# Side-chain replacements in a nanobody against a DUF433 protein

The starting design is a nanobody of 123 residues that lays its long third binding loop across helices and loops of its target, a DUF433 domain-containing protein from Cyanophyceae. All structures and outcomes here are computed predictions, plausible but untested by experiment.

Target sequence: MKRDSNMARLSDRTADACIAGTRIPVWVLVNARSNLGISESQLLYDYPTLTAIDLANAWIYAQVNPEEIATAIQENEAD

Starting design: QLQLVESGGGLVQAGGSLRLSCTASGFTSLMGWFRQGPGKEREFVASIRWRSGSTYYADSVKGRFTISRDNAKNTLYLQMNSLKSEDTAVYYCAASRLSIRTLIDYSFLYAYWGKGTRVTVSS

Predicted complex (target, then binder):
């Protein structure tokens, strides 16, 4: 299994890990599930380029990198 | 799922004004406008975070266009002033259930799209 093939960075400034091929950041998916109450089924419906495997990998990434994800979510809420 | 219906497009002379509207059939967190001119890629115009009312604009429209919303009517507006020929495009209302501060100009993050309303600016 190659975790790196499913993850990428958007830019130096954001450093956001994202699902390769979709450019959807992992923190966006975590925020949707945890804070906005959006189900996995709804995410897959709304973003057809995502797969269930992509979501599983995103959750693993978030568990391994909890401070990175929490910081990104907090920065998004700063307006 | 969520439906978006635009209105307000038309023919206007350069220097003129036009107001676009978009009514959403349900919950959104981020709404915005994109446009596609003849022979061009679709481009970001403006967006608003629905709850806070925070607004974002493409550099090409800052100072000329104003995005706003009416929460009670679930309606998004785009007031376009000082129109130029390069503003000629089909304007699309777009919405996301996700509110994303740093990626508001990425069209793929908007899951819902209207059919578009045509704006033609004549000289």
């Amino acid at each position: 299994m190659k975790r790196d093939s499913n993850m990428a960075r958007l830019s130096d400034r954001t450093a956001d890990a994202c699902i390769a091929g979709t450019r959807i950041p992992v923190w966006v998916l975590v925020n949707a599930r945890s804070n906005l109450g959006i189900s996995e089924s709804q995410l897959l419906y709304d973003y057809p380029t995502l797969t269930a495997i992509d979501l599983a990998n995103a959750w693993i990434y978030a568990q391994v990198n909890p401070e990175e994800i929490a910081t990104a979510i907090q920065e998004n809420e700063a307006d | 799922q969520l439906q978006l219906v635009e209105s307000g497009g038309g023919l206007v002379q350069a220097g003129g004004s036009l107001r676009l509207s978009c009514t959403a059939s349900g919950f959104t967190s981020l709404m915005g406008w994109f446009r596609q001119g003849p022979g061009k890629e679709r481009e970001f115009v403006a967006s608003i975070r629905w709850r806070s009312g925070s607004t974002y604009y493409a550099d090409s429209v800052k100072g000329r266009f104003t995005i706003s919303r009416d929460n009670a009517k679930n309606t998004l507006y785009l007031q376009m002033n000082s129109l130029k020929s390069e503003d000629t495009a089909v304007y699309y209302c777009a919405a996301s259930r996700l509110s994303i501060r740093t990626l508001i100009d990425y069209s793929f993050l908007y899951a819902y799209w209207g059919k578009g309303t045509r704006v033609t600016v004549s000289s």

Numbering is sequential along each chain and follows no antibody scheme. The binder's Leu98, Ile100 and Leu103 cover a largely nonpolar target surface that includes Pro25, Trp27, Val28 and Tyr47. On one side, binder Tyr112 hydrogen-bonds to target Gln42 and Asp46; on another, binder Arg49, Ser54 and Tyr56 gather around the target's terminal Asp79.

## Round 1: Positions 106, 108 and 112

The binder receives phenylalanine in place of Tyr106, isoleucine in place of Phe108 and histidine in place of Tyr112. The original residues together contact target Arg23, Ile24, Gln42 and Asp46. Here the replacements lower predicted binding relative to the starting design, which remains the baseline. No reliable pose emerges, and the loss cannot be assigned to one position.

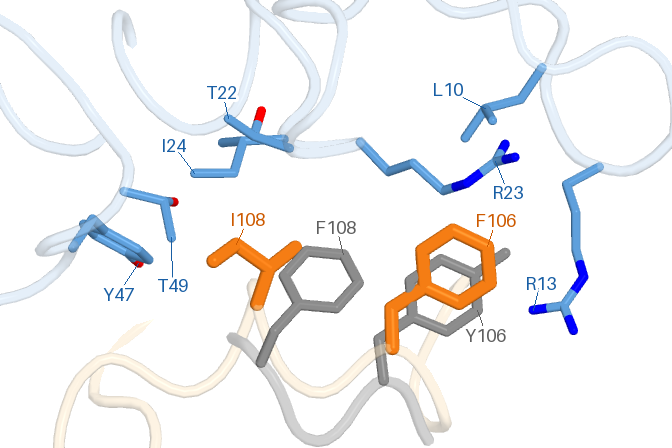
Binder Ile108 and Phe106 (orange) replace the old side chains (gray) near target Arg23 and Ile24 (blue). These views use one predicted model apiece and draw its polar contacts as dashes; the text follows the consensus of the predictions, so the two can differ.

## Round 2: Positions 98, 100 and 103

This round puts phenylalanine in place of Leu98, serine in place of Ile100 and lysine in place of Leu103, the binder residues covering the nonpolar patch. Carrying these replacements, the binder is expected to attach much less firmly. Its placement is uncertain, but a bulky ring, a hydroxyl and a charge may together fit that surface poorly.

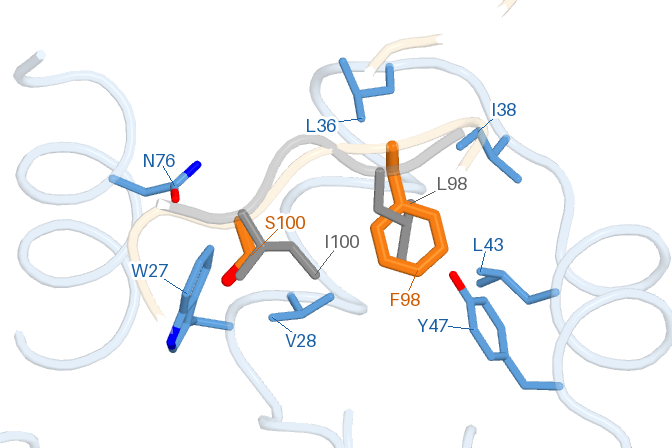
Binder Phe98 and Ser100, overlaid on the earlier pose, appear with target Trp27, Val28 and Tyr47.

## Round 3: Position 112

Serine stands in place of binder Tyr112, which hydrogen-bonds to target Gln42 and Asp46 and rests against the latter. In this variant, predicted recognition of the target is poorer than in the baseline. No dependable pose is available, though serine is probably too short to reach those partners.

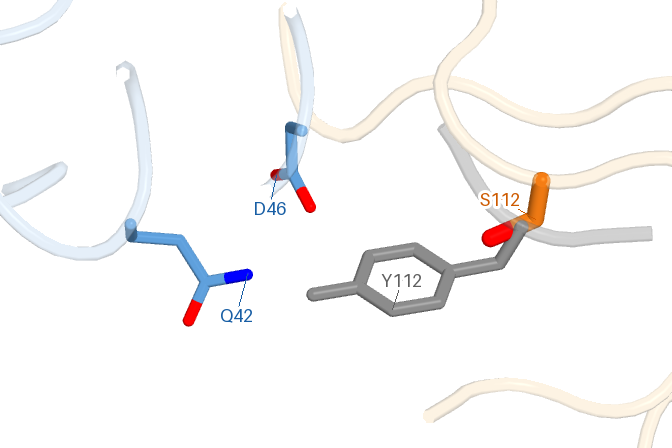
Serine replaces binder Tyr112 near target Gln42 and Asp46.

## Round 4: Positions 100 and 103

The binder takes leucine in place of Ile100, which touches target Trp27 and Val28, and tyrosine in place of Leu103, which touches target Leu10 and Pro25. Here the pair greatly raises predicted binding and enters the baseline. Leu100 retains only Val28, while Tyr103 keeps its predecessor's partners, reaches target Trp27 and hydrogen-bonds to target Thr14 and Asp16. A ring tipped with a hydroxyl plausibly suits this nonpolar patch with its polar rim, although either replacement could contribute.

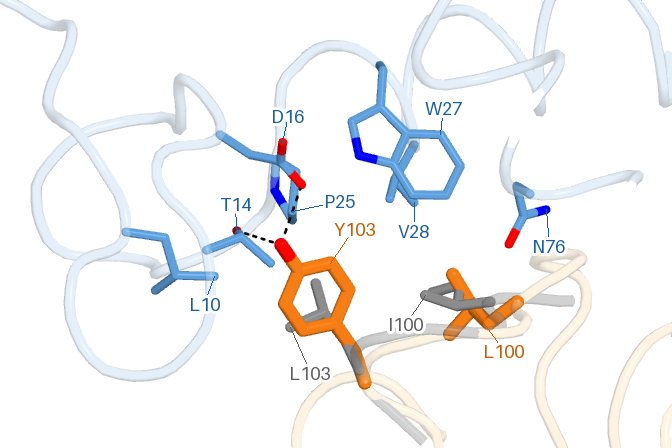
The binder's new Tyr103 and Leu100 appear with target Asp16, Pro25, Trp27 and Val28.

## Round 5: Positions 100, 106 and 108

Isoleucine returns in place of Leu100, with glutamate in place of Tyr106 and glutamine in place of Phe108. The leucine touches target Val28, both rings touch target Arg23, and Tyr106 also meets target Asp12 and Arg13. With these changes, the binder is predicted to attach less firmly. Ile100 regains target Trp27, Glu106 forms a salt bridge with Arg23, and Gln108 hydrogen-bonds to that arginine's backbone. These polar links may not repay the lost aromatic packing.

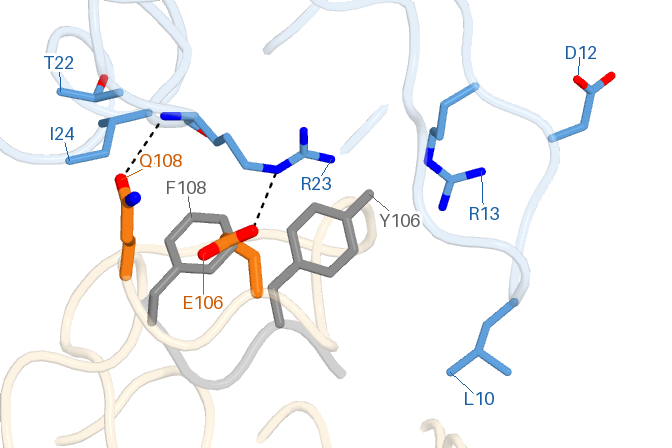
The binder's new Gln108 and Glu106 appear with target Asp12, Arg13 and Arg23.

## Round 6: Positions 29, 100 and 105

The binder has glycine in place of Ser29, lysine in place of Leu100 and serine in place of Asp105. The old residues respectively graze target Leu36, lie against target Val28 and pair with target Arg13. In this variant, modelled recognition is far poorer than in the baseline. The pose is unresolved; a charge beside nonpolar Val28 and a lost salt bridge are both possible causes.

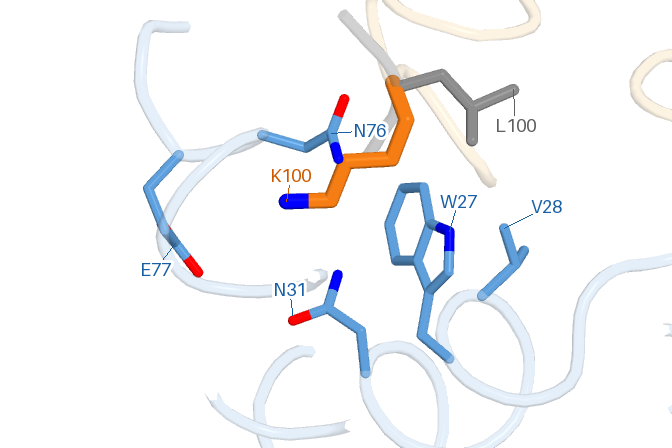
Lysine replaces binder Leu100 near target Trp27 and Val28.

## Round 7: Positions 49, 96 and 108

This round places histidine in place of binder Arg49, phenylalanine in place of Ser96 and aspartate in place of Phe108. The originals contact the target's Asn76 backbone, Tyr47 and Arg23, respectively. Here the replacements sharply lower computed binding. With separate contact sites altered and no trustworthy pose, the cause remains open.

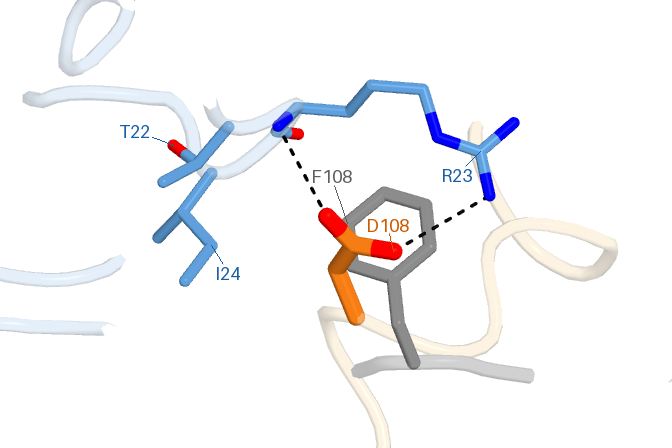
Aspartate replaces binder Phe108 near target Thr22, Arg23 and Ile24.

## Round 8: Position 30

Threonine goes in place of binder Leu30, which has no lasting target contact. Carrying threonine, the binder is expected to attach more firmly, and this becomes the baseline. Thr30 makes no stable contact either. Elsewhere, binder Tyr56 and Arg101 gain bonds to target Asp79, and Ser99 to target Glu77, while Leu100 and Tyr106 lose their packing against target Val28 and Arg23. The benefit is presumably indirect, perhaps through loop positioning.

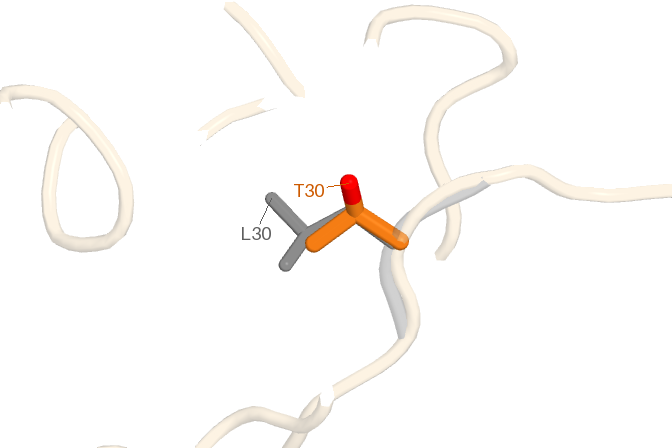
Threonine replaces binder Leu30, with no target residue near enough to draw.

## Round 9: Position 106

Asparagine stands in place of binder Tyr106, which hydrogen-bonds to target Asp12 and leans on target Arg13. In the asparagine variant, predicted recognition is poorer than in the baseline. Asn106 finds no steady partner, binder Thr102 trades Arg13 for target Asn76, and Tyr103 loses its bond to target Thr14. A short, neutral amide may offer this charged target loop too little.

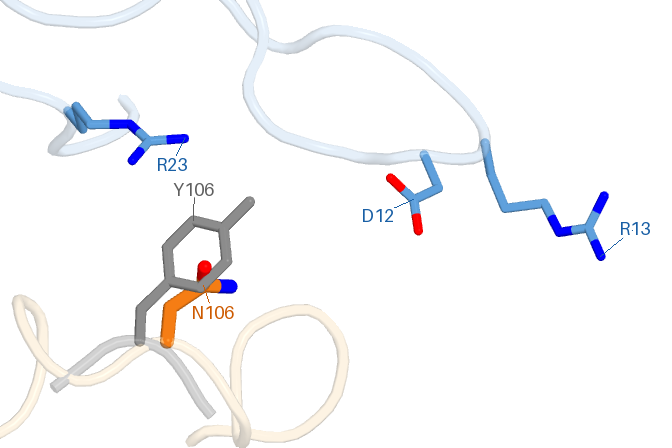
Asparagine replaces binder Tyr106 near target Asp12, Arg13 and Arg23.

## Round 10: Positions 96, 98 and 112

The binder receives glycine in place of Ser96, valine in place of Leu98 and threonine in place of Tyr112. Ser96 hydrogen-bonds to target Tyr47, Leu98 touches that ring and target Val28, and Tyr112 holds target Gln42 and Asp46. Here the replacements lower predicted binding. Gly96 and Thr112 lack stable contacts, while Val98 keeps Val28 but exchanges Tyr47 for target Asn31 and Ala32. The shorter residues probably loosen the hold around Asp46 and Tyr47.

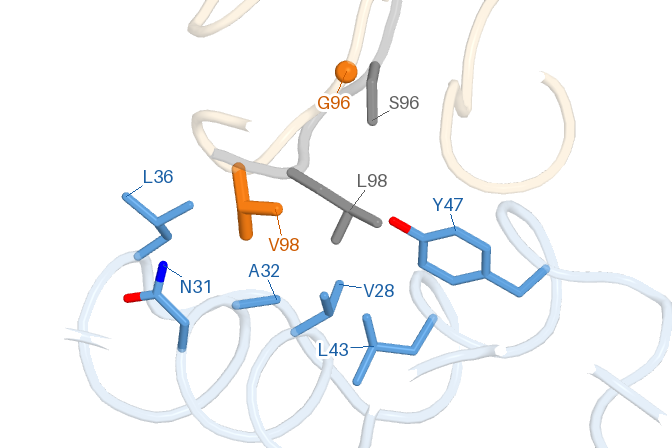
The binder's new Val98 and Gly96 appear with target Val28, Ala32 and Tyr47.

## Round 11: Positions 54, 108 and 112

Lysine goes in place of binder Ser54, tyrosine in place of Phe108 and arginine in place of Tyr112. The old target partners are, in order, Asp79, Arg23, and Gln42 with Asp46. So altered, the binder is expected to attach about as firmly, and the baseline stands. Lys54 lies against Asp79, Tyr108 adds a hydrogen bond to the Arg23 backbone, and Arg112 touches target Tyr45 and forms a salt bridge with Asp46. Arginine may be long enough to substitute for tyrosine, though gains and losses could cancel.

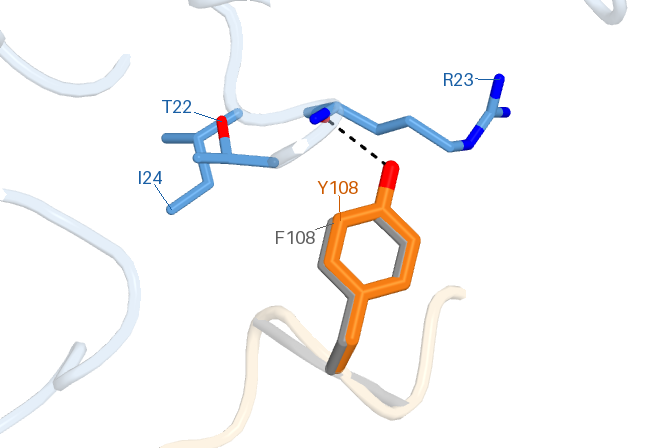
Tyrosine replaces binder Phe108 near target Thr22, Arg23 and Ile24.

## Round 12: Position 99

Aspartate stands in place of binder Ser99, which hydrogen-bonds to target Glu77 and, through its backbone, to target Asn76. In the aspartate variant, modelled recognition roughly equals that of the baseline, which is retained. The backbone bond survives, while Glu77 loses its links to this position and to binder Arg49, suggesting that they contribute little.

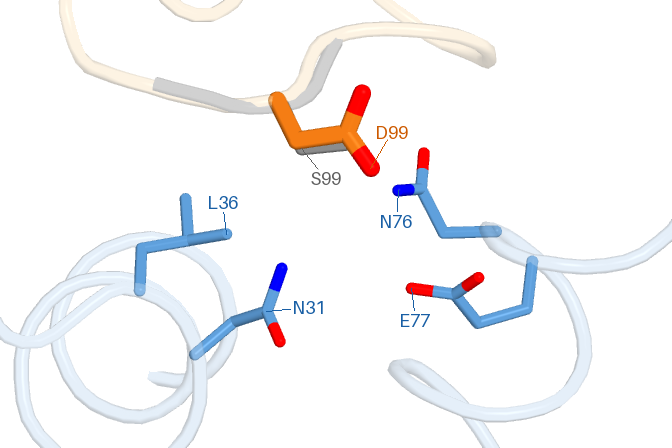
Aspartate replaces binder Ser99 near target Asn76 and Glu77.

## Round 13: Positions 97 and 99

The binder takes phenylalanine in place of Arg97, which touches target Gln42 and pairs with target Asp46, and arginine in place of Ser99, the partner of target Asn76 and Glu77. Here the pair greatly lowers predicted binding. Arg99 gains a salt bridge with Glu77, but Phe97 only brushes the target, and binder Gln1 and Arg101 each lose a polar link. Removing the positive charge beside Asp46 is one plausible cause.

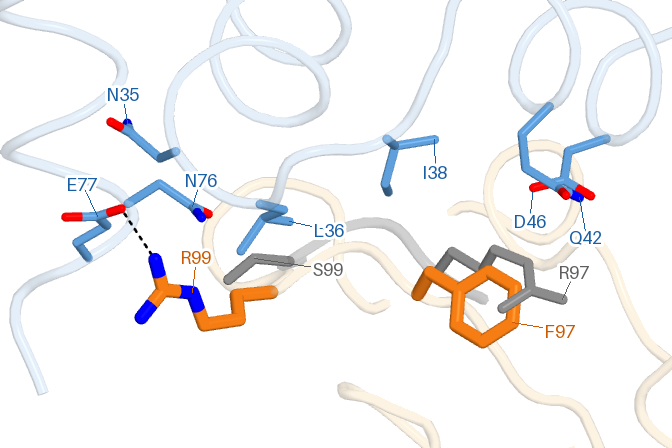
The binder's new Arg99 and Phe97 appear with target Leu36, Asp46 and Glu77.

## Round 14: Positions 51, 106 and 108

Valine goes in place of binder Arg51, glutamate in place of Tyr106 and tyrosine in place of Phe108. Arg51 has no steady partner, Tyr106 meets target Asp12 and Arg13, and Phe108 meets target Arg23. Carrying all three, the binder is predicted to attach more firmly, and they join the baseline. Val51 stays unengaged and Glu106 merely grazes target Met7, whereas Tyr108 lies against Met7 and Arg23 and hydrogen-bonds to the latter's backbone. Tyr108 may help, but it brought no net gain in the combination of round 11, so credit remains shared.

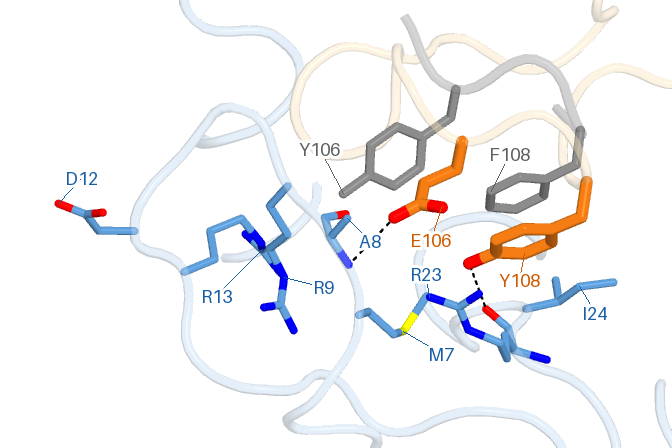
The binder's new Tyr108 and Glu106 appear with target Met7, Arg13 and Arg23.

## Round 15: Position 98

Isoleucine stands in place of binder Leu98, which nestles against target Val28 and Tyr47. In the isoleucine variant, predicted recognition is far poorer than in the baseline. Ile98 touches target Val28, Ala32 and Leu36 but misses Tyr47, which also loses contact with binder Ser96 and Ala111. Branching nearer the backbone appears to unsettle the whole cluster, even though side-chain size is unchanged.

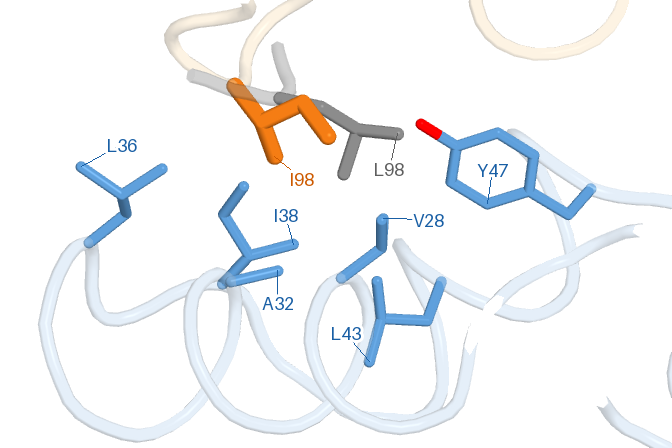
Isoleucine replaces binder Leu98 near target Val28, Leu36 and Tyr47.

## Round 16: Position 103

Leucine returns in place of binder Tyr103, which contacts target Met7, Pro25 and Trp27 and hydrogen-bonds to target Asp16. Here the replacement lowers computed binding. Leu103 keeps Pro25 and Trp27 but loses Met7 and Asp16. This isolated change supports a contribution from tyrosine, probably through its reach and hydroxyl.

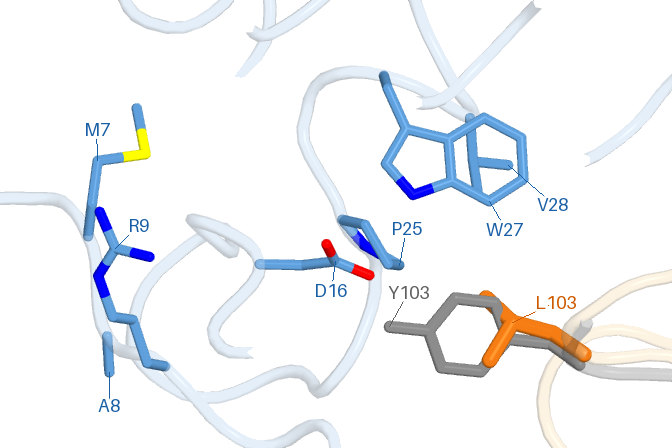
Leucine replaces binder Tyr103 near target Met7, Asp16, Pro25 and Trp27.

## Round 17: Positions 54 and 109

The binder receives arginine in place of Ser54, which hydrogen-bonds to target Asp79, and tryptophan in place of Leu109, which touches target Ile24 and bonds through its backbone to target Tyr47. With both, it is expected to attach far less firmly. Arg54 touches Asp79 without the hydrogen bond. Trp109 spreads onto target Arg23, Pro25 and Val28, but binder Tyr108 loses its Arg23 bond and Ala111 leaves Tyr47. The large ring may gain contacts by displacing its neighbours.

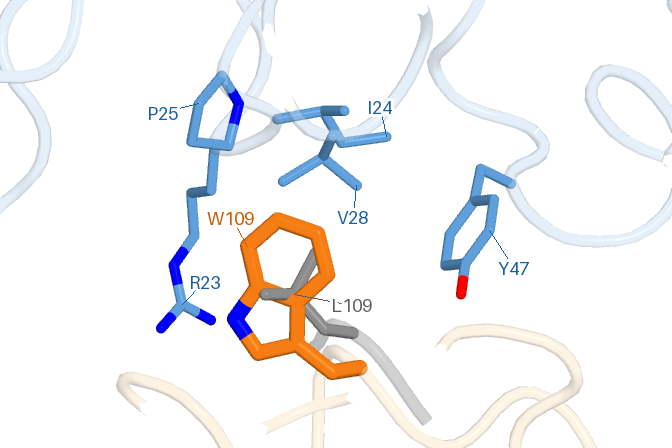
Tryptophan replaces binder Leu109 near target Ile24, Pro25 and Tyr47.

## Round 18: Positions 102, 106 and 111

Serine goes in place of binder Thr102, tyrosine in place of Glu106 and leucine in place of Ala111. Thr102 skims target Arg13 and Asn76, Glu106 skims target Met7, and Ala111 sits against target Asp46 and Tyr47. In this variant, modelled recognition is far poorer than in the baseline. Ser102 and Leu111 keep the same partners, Tyr106 reaches Arg13, and binder Tyr112 loses its bond to target Gln42. Crowding by leucine is possible, but the contacts do not explain so large a loss.

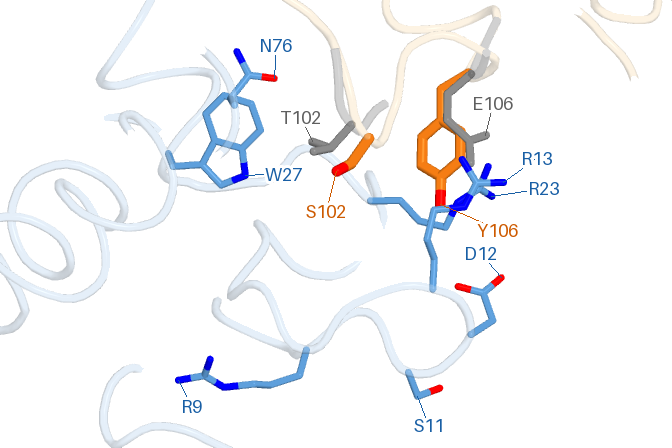
The binder's new Ser102 and Tyr106 appear with target Arg13, Arg23 and Asn76.

## What the target wants from a binder

The best design is that of round 14, which carries Thr30, Val51, Leu100, Tyr103, Glu106 and Tyr108. It has a confidently modelled interface and is predicted to bind far better than the starting design.

Final design: QLQLVESGGGLVQAGGSLRLSCTASGFTSTMGWFRQGPGKEREFVASIRWVSGSTYYADSVKGRFTISRDNAKNTLYLQMNSLKSEDTAVYYCAASRLSLRTYIDESYLYAYWGKGTRVTVSS

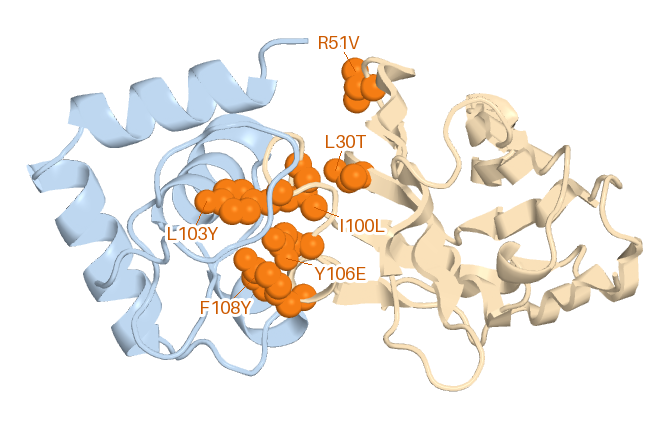
The final complex shows the target in pale blue and the binder in pale orange, with side chains that differ from the start as orange spheres.

The predictions favor a close fit around target Tyr47, made by leucine at binder position 98, small Ser96 and Ala111, and the backbone of Leu109. Beside it, target Gln42 and Asp46 appear to prefer long polar or positive partners, here Arg97 and Tyr112. Tyrosine at 103 spans the target's Pro25 and Trp27 surface and reaches Asp16, while an aromatic residue at 108 covers target Arg23. Binder Arg49, Ser54, Tyr56, Ser99 and Arg101 supply polar contacts to the target's acidic end, although position 99 tolerates aspartate. Threonine is favored at binder position 30 despite lacking steady contact.

The predictions disfavor isoleucine at binder position 98, leucine at 103, asparagine at 106 and serine at 112. Less certainly, because the evidence comes from combined replacements, they discourage polar residues at 100, loss of the charge at 97 and added bulk at 96, 109 or 111.